Biochemist: The target is the MTTase N-terminal domain of the Anaeromyxobacter ribosomal protein uS12 methylthiotransferase RimO: TRVYLHTLGCPKNRVDSEVMLGTLTGAGYRLERDPAQADVIVVNTCGFIESAKEESVDAIVELAGMKQEGRCKKLVVTGCLVQRHAEELSAELPEVDHFLGTGAYAEIARVVSDAQA

The starting binder is: PNKREEFIEMLRDLLEEVPDEDQNLIAPLLGGAHMMESDEDLIRHGRSIVAQMKDPEFAARLQRAVEFLQ

Backbone model:
């Protein structure tokens, strides 16, 4: 299973993404650099300023296209935008299979695997 | 920035350039550097990865990062 992780915004998100990459590779997932070839896409969002919110939503919409035009089976969105706007995002982005708040990074390998059950 | 943060930056640069097989080796080391693993454990883990890498240029870059952390 190939995972593409898209990191937006801030230095904290980069740290969190790097922790998640380590967790995913430790669980046996293979990192993918091309989102069109990924079975799972994770978007680590930033929402502390309005332009970062817009960038995050645009990235999610673009990557959601990989469920139809690529190989993506599961789209996971995490990061501070989720922490602050989960209900709004859930209503606007039905393509997203899982939303994770900023405290749940250790669960990323479990969440990525759930689609197979 | 402390030695740990510079080590992390060196791993980030390396991770962007390595082939896919080395990417999967280096990502756990980078994750461990963020998560309270000791410098001793990171050095030991990094040395093991250096021994597994096939491209001597990337292996030397990782070795330099490991030596910096010491």
């Amino acid at each position: 299973t190939r995972v593409y992780l898209h990191t937006l915004g801030c230095p904290k998100n980069r740290v969190d993404s790097e922790v998640m990459l380590g967790t995913l590779t430790g669980a046996g997932y293979r990192l993918e650099r091309d989102p069109a070839q990924a079975d799972v896409i994770v978007v680590n969002t930033c929402g502390f300023i309005e332009s970062a919110k817009e960038e995050s939503v645009d990235a999610i919409v673009e990557l959601a296209g990989m469920k139809q035009e690529g190989r993506c089976k599961k789209l996971v969105v995490t990061g501070c935008l989720v922490q602050r706007h989960a209900e709004e995002l859930s209503a606007e982005l039905p393509e997203v299979d899982h939303f994770l708040g900023t405290g749940a990074y250790a669960e990323i390998a479990r969440v990525v695997s759930d689609a197979q059950a | 920035p402390n030695k740990r943060e510079e080590f992390i930056e060196m791993l980030r640069d390396l991770l962007e350039e390595v082939p896919d097989e080395d990417q999967n080796l280096i990502a756990p080391l980078l994750g461990g550097a963020h998560m309270m693993e000791s410098d001793e454990d990171l050095i030991r883990h990094g040395r093991s990865i250096v021994a597994q890498m096939k491209d001597p240029e990337f292996a030397a870059r990782l070795q330099r990062a490991v030596e910096f952390l010491q």

Structural biologist: Every structure and outcome here is computed, not measured.

Biochemist: Which way does binding move with the binder changes E to D at position 16 and N to M at position 24?

Structural biologist: Downward, in the prediction. Binder E16 grazes target R33, while N24 rests against target R30 and hydrogen-bonds to the L31 backbone. Methionine cannot replace an amide's hydrogen bonding, but the mutant has no reliable pose, and either change could be responsible.

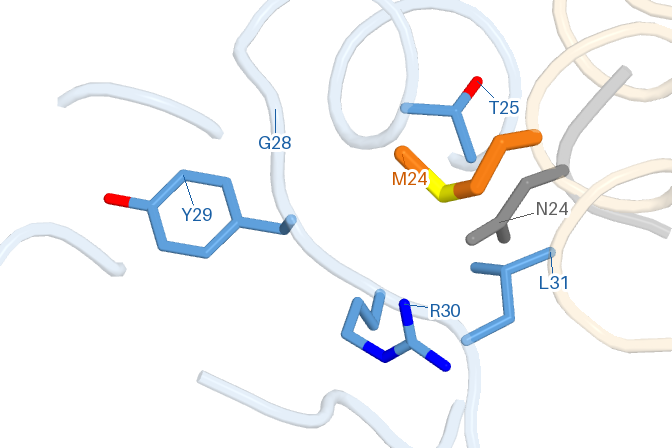
N to M at position 24 near target T25, R30 and L31, with old side chains gray, new ones orange and target residues blue. In every panel, a dashed line is a polar contact in that particular model; some don't hold up in repeat predictions, and the text doesn't count them.

Biochemist: What consequence does R to F at position 12 have?

Structural biologist: Predicted binding weakens. Binder R12 lies against target R14 and E18, forming a salt bridge with E18. The mutant's placement is uncertain, but phenylalanine cannot supply that charge pairing.

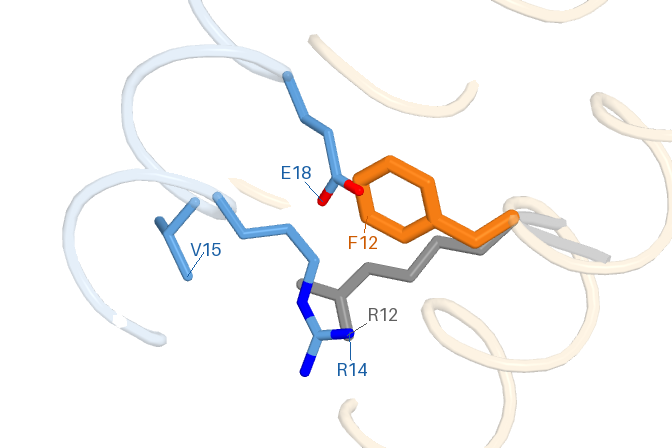
R to F at position 12, overlaid on the earlier pose, with target R14, V15 and E18.

Biochemist: Is binding increased, decreased or unchanged by A to G at position 27?

Structural biologist: Essentially unchanged, as modelled, so the incumbent stays. Alanine's methyl touches target T25 and seems dispensable, though the mutant's pose is doubtful.

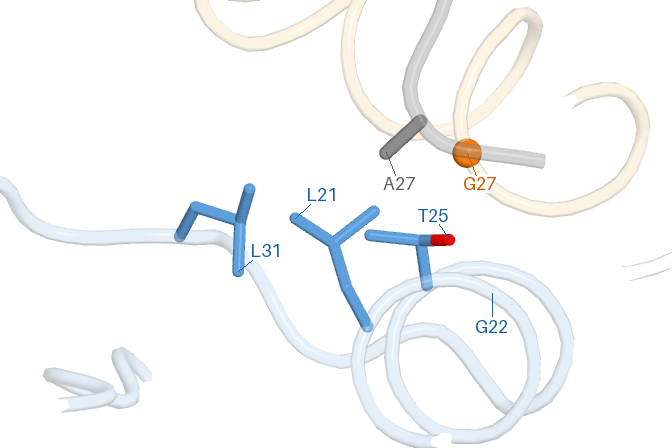
A to G at position 27, with target L21, G22, T25 and L31.

Biochemist: Does R to E at position 12 reduce binding?

Structural biologist: Yes, it is predicted to, and no clear pose emerges. Glutamate might suit target R14, but would repel E18. Together with the phenylalanine result, this suggests arginine's salt bridge outweighs its closeness to a like charge.

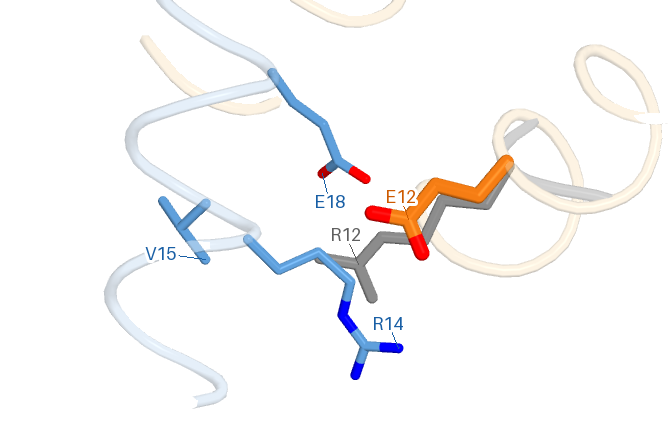
R to E at position 12, overlaid on the earlier pose, with target R14, V15 and E18.

Biochemist: Do E to Y at position 16 and Q to I at position 23 improve recognition?

Structural biologist: No, predicted recognition worsens. Binder Q23 sits against target L31 and R33, hydrogen-bonding to R33, which E16 only brushes. Isoleucine's branching may fit this helical site poorly, but without a dependable pose I cannot separate that from the tyrosine's effect.

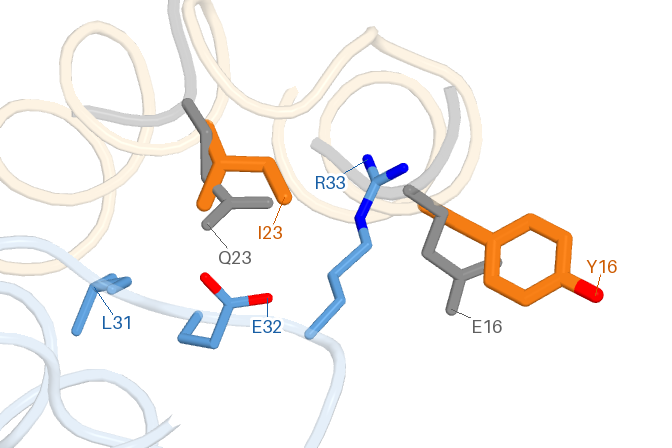
Q to I at position 23 and E to Y at position 16, with target L31, E32 and R33.

Biochemist: Do E to F at position 16 and Q to E at position 23 make a better or worse binder?

Structural biologist: A worse one, by prediction, with no settled pose. Glutamate could pair with target R33, but would put charge beside hydrophobic L31. Losing binder E16 might equally be the cause.

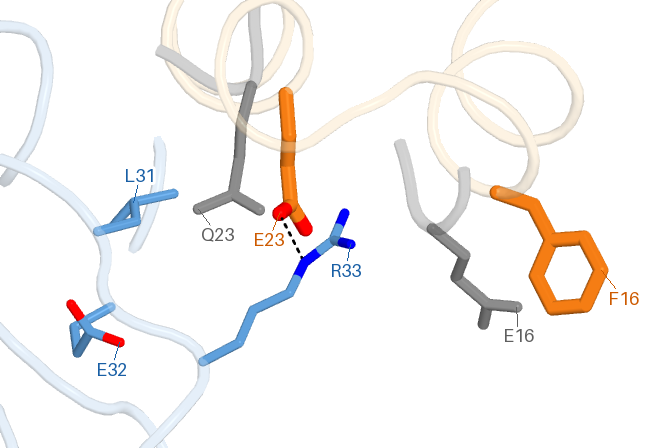
Q to E at position 23 and E to F at position 16, with target L31, E32 and R33.

Biochemist: Where does binding go with D to E at position 20 and G to N at position 31?

Structural biologist: Computed binding falls. Binder D20 makes a salt bridge with target R33, and G31 skims target E18, V19 and G22. A longer acid could misalign the bridge, or asparagine could crowd the target helix; the uncertain pose leaves both open.

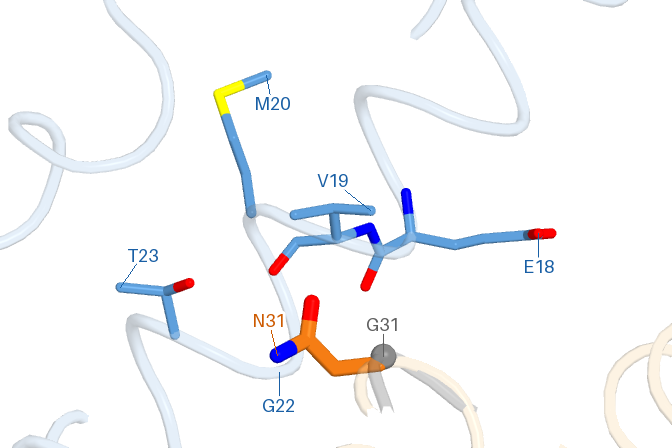
G to N at position 31, overlaid on the earlier pose, with target E18, V19 and G22.

Biochemist: What follows from L to F at position 30 and H to Y at position 34?

Structural biologist: Weaker predicted binding. Binder L30 leans on target E18, while H34 hydrogen-bonds to E18 and covers V15 and V19. Larger rings may not fit there, though the mutant cannot be placed reliably.

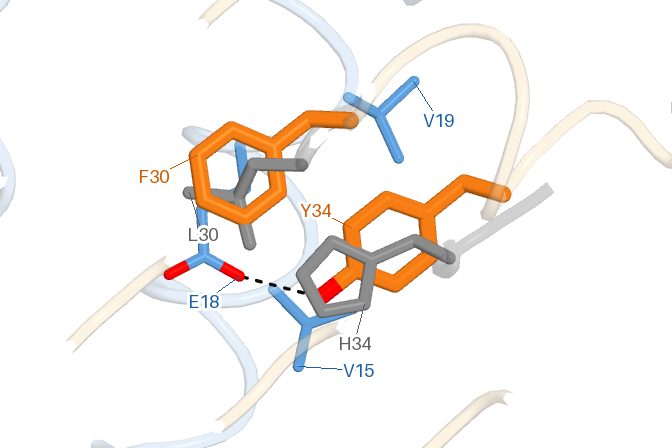
H to Y at position 34 and L to F at position 30, with target V15, E18 and V19.

Biochemist: How would you classify binding with N to S at position 2 and Q to L at position 23?

Structural biologist: Increased, in the model, and both changes carry forward. Leucine gives up the hydrogen bond to target R33 but still lies against R33 and L31, and binder N24 gains contact with L31. Position 2 makes no lasting contact either way, so hydrophobic fit at 23 is the likelier, unproven explanation. The earlier isoleucine mutant cautions that shape may matter too.

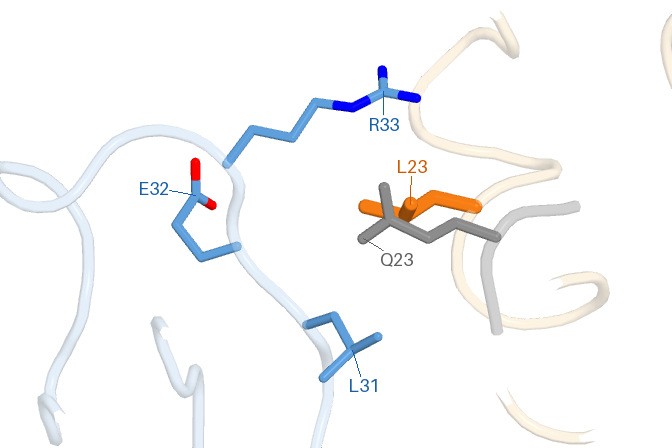
Q to L at position 23, with target L31, E32 and R33.

Biochemist: Do L to Y at position 15 and A to G at position 27 reduce binding?

Structural biologist: No, predicted binding rises, making this the incumbent. Tyrosine keeps the backbone hydrogen bond to target R33 and adds packing against L21. Position 27 touches the target only lightly before and after. Glycine alone was neutral earlier, which points toward tyrosine, although that was in a different background.

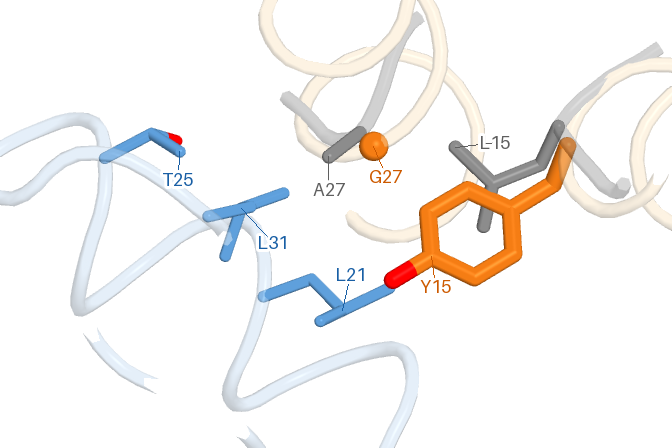
L to Y at position 15 and A to G at position 27, with target L21, T25 and L31.

Biochemist: Is recognition improved by Y to F at position 15 and L to H at position 30?

Structural biologist: No, it is predicted to worsen sharply, with no trustworthy pose. The ring that meets target L21 loses its hydroxyl, and the leucine against target E18 becomes polar. Either could matter.

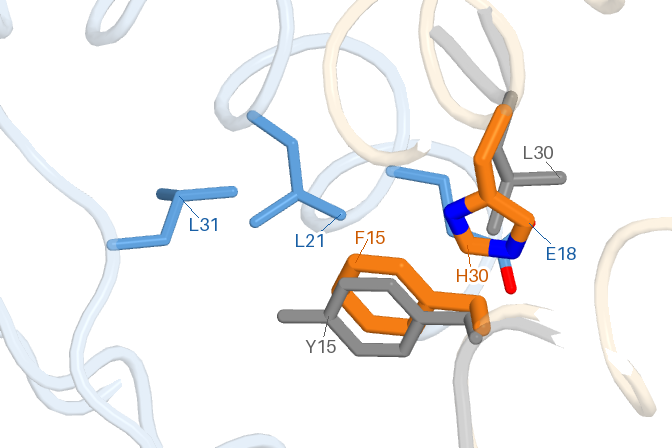
Y to F at position 15 and L to H at position 30, overlaid on the earlier pose, with target E18, L21 and L31.

Biochemist: Better or worse with N to R at position 24 and G to K at position 27?

Structural biologist: Far worse, as computed, and the pose is unresolved. Arginine replaces the amide bonded to the target's L31 backbone and brings positive charge near target R30. Lysine may also crowd the space by target L21 and L31.

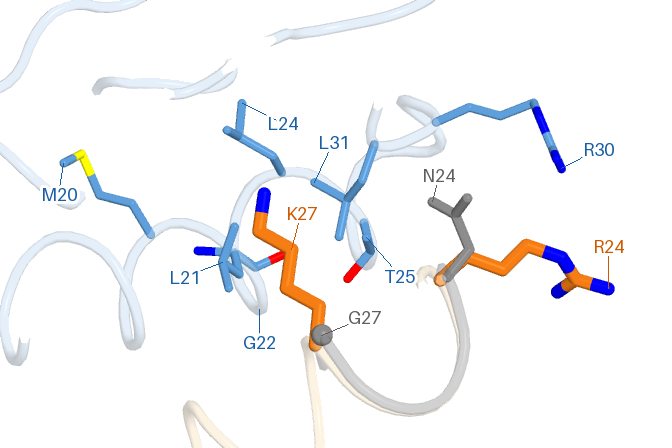
G to K at position 27 and N to R at position 24, overlaid on the earlier pose, with target L21, T25, R30 and L31.

Biochemist: Which direction for N to E at position 24 and L to S at position 30?

Structural biologist: Steeply downward, the prediction says, without a credible pose. Glutamate might attract target R30 but cannot donate a hydrogen bond as asparagine can. Serine, meanwhile, offers target E18 much less packing surface than leucine.

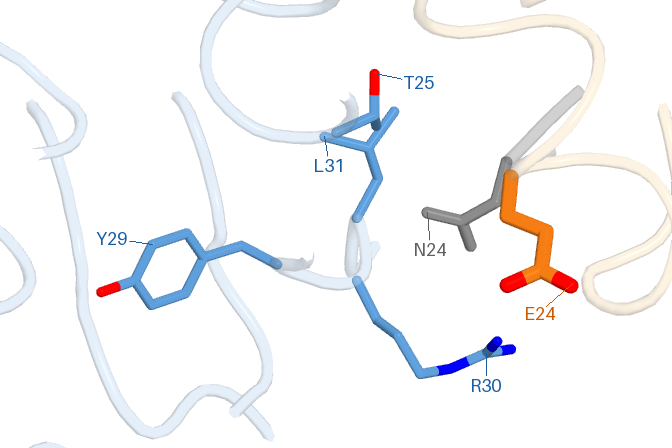
N to E at position 24, overlaid on the earlier pose, with target T25, Y29, R30 and L31.

Biochemist: What does N to L at position 24 do alone?

Structural biologist: Predicted binding becomes much weaker, and the placement is unclear. Leucine is similar in size but cannot hydrogen-bond to the target's L31 backbone. That suggests the amide itself matters, consistent with the methionine, arginine and glutamate mutants.

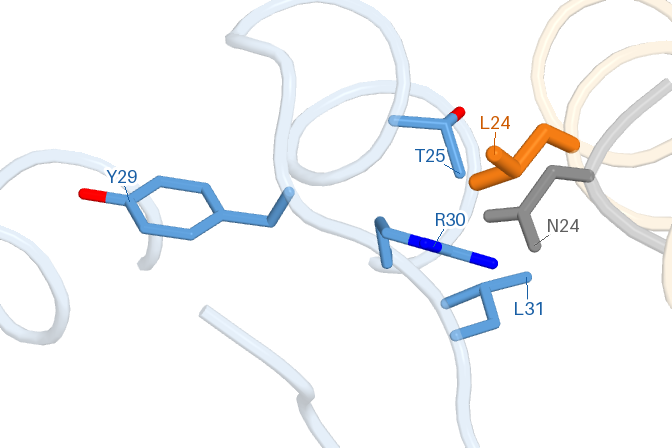
N to L at position 24, with target T25, Y29, R30 and L31.

Biochemist: How do you classify E to D at position 16 with V to W at position 18?

Structural biologist: Modelled binding is greatly decreased. Yet position 16 still grazes target R33, and position 18 keeps its backbone hydrogen bond to it. Binder N24 stops packing against target L31, but the contacts hardly explain so large a drop.

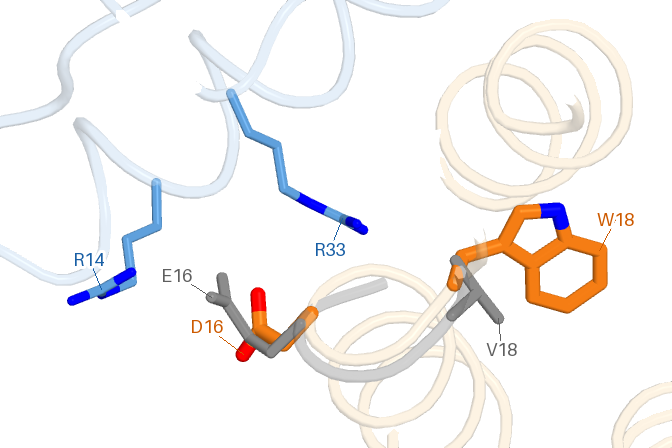
V to W at position 18 and E to D at position 16, with target R14 and R33.

Biochemist: Does P to N at position 28 reduce binding?

Structural biologist: No, predicted binding increases greatly, and this becomes the incumbent. Proline merely rests on target T25, whereas asparagine hydrogen-bonds to it. Binder Y15 now reaches target L31, and N24 trades its L31 packing for contact with T25 and another hydrogen bond, to the Y29 backbone. Removing proline may let the binder's second helix settle more closely.

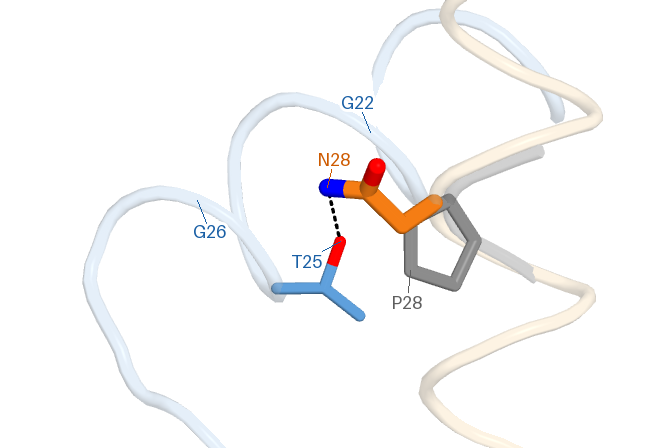
P to N at position 28, with target G22, T25 and G26.

Biochemist: Do E to R at position 17 and F to N at position 58 improve recognition?

Structural biologist: No, predicted recognition is about the same, so neither is kept. Position 17 only brushes target R33 with either charge, and position 58, in the fourth helix, makes no sustained contact.

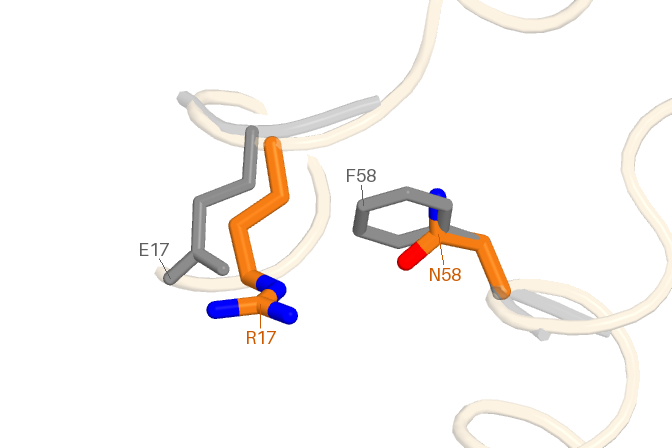
E to R at position 17 and F to N at position 58, with no target residue close enough to show.

Biochemist: Does E to R at position 17 alone make a better or worse binder?

Structural biologist: Neither; it stays comparable in the prediction. The contact with target R33 remains glancing, probably too slight for charge to matter.

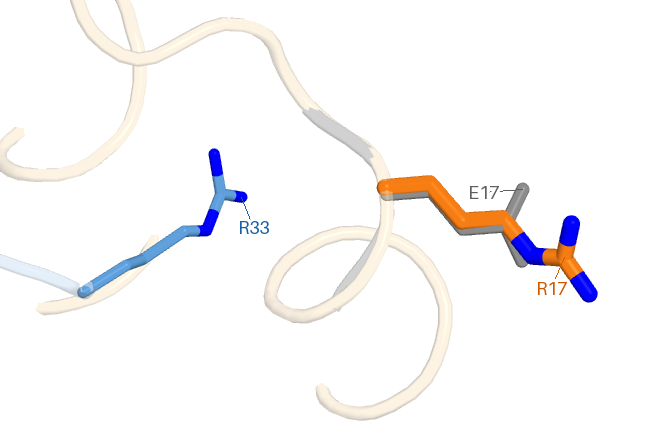
E to R at position 17, with target R33.

Biochemist: Does binding move with I to V at position 43?

Structural biologist: No appreciable shift is predicted, and the incumbent stays. Neither side chain engages the target from this site in the third helix.

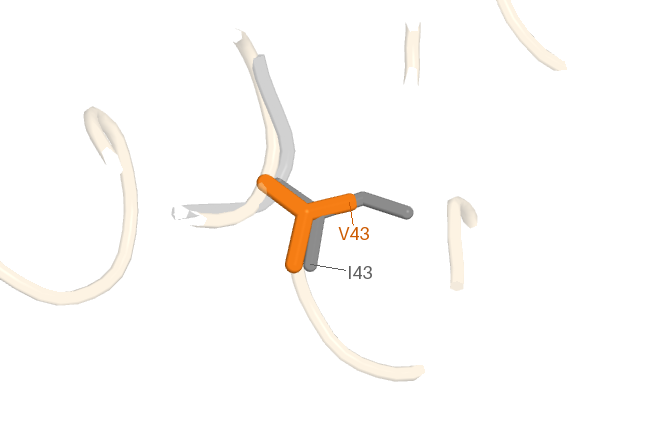
I to V at position 43, with no target residue close enough to show.

Biochemist: Which design is best overall?

Structural biologist: The one carrying S2, Y15, L23, G27 and N28. It has a confidently modelled interface and is predicted to bind far better than the start: PSKREEFIEMLRDLYEEVPDEDLNLIGNLLGGAHMMESDEDLIRHGRSIVAQMKDPEFAARLQRAVEFLQ

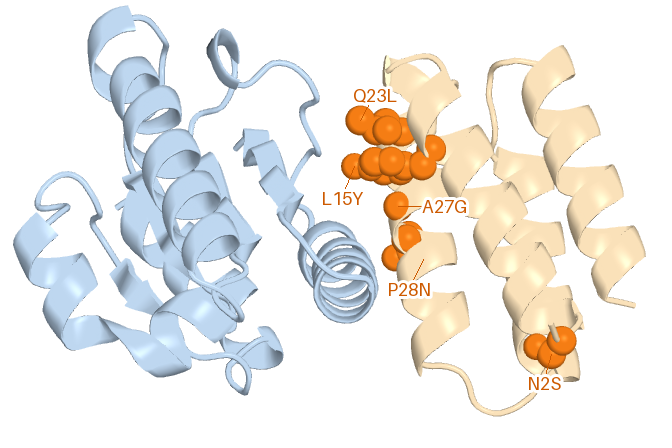
The final complex, with the target pale blue, the binder pale orange and changed side chains as orange spheres.

Biochemist: What does this target want from a binder?

Structural biologist: The predictions favor amides at binder positions 24 and 28, hydrogen-bonding to the target's Y29 and L31 backbone and to T25. They favor positive R12 opposite target E18, and packing from Y15 and L23 around target L21, L31 and R33. Target R33 also forms a salt bridge with binder D20 and hydrogen-bonds to the backbone at 15 and 18. Binder L30, H34 and M35 cover target V15, E18 and V19, with H34 hydrogen-bonding to E18.

The clearest things to avoid are replacing R12 or N24 and keeping proline at 28. Paired changes argue more tentatively against losing E16, Y15 or D20, adding bulk at 18, 27, 31 or 34, and replacing L30. Positions 17, 43 and 58 appear to offer little gain.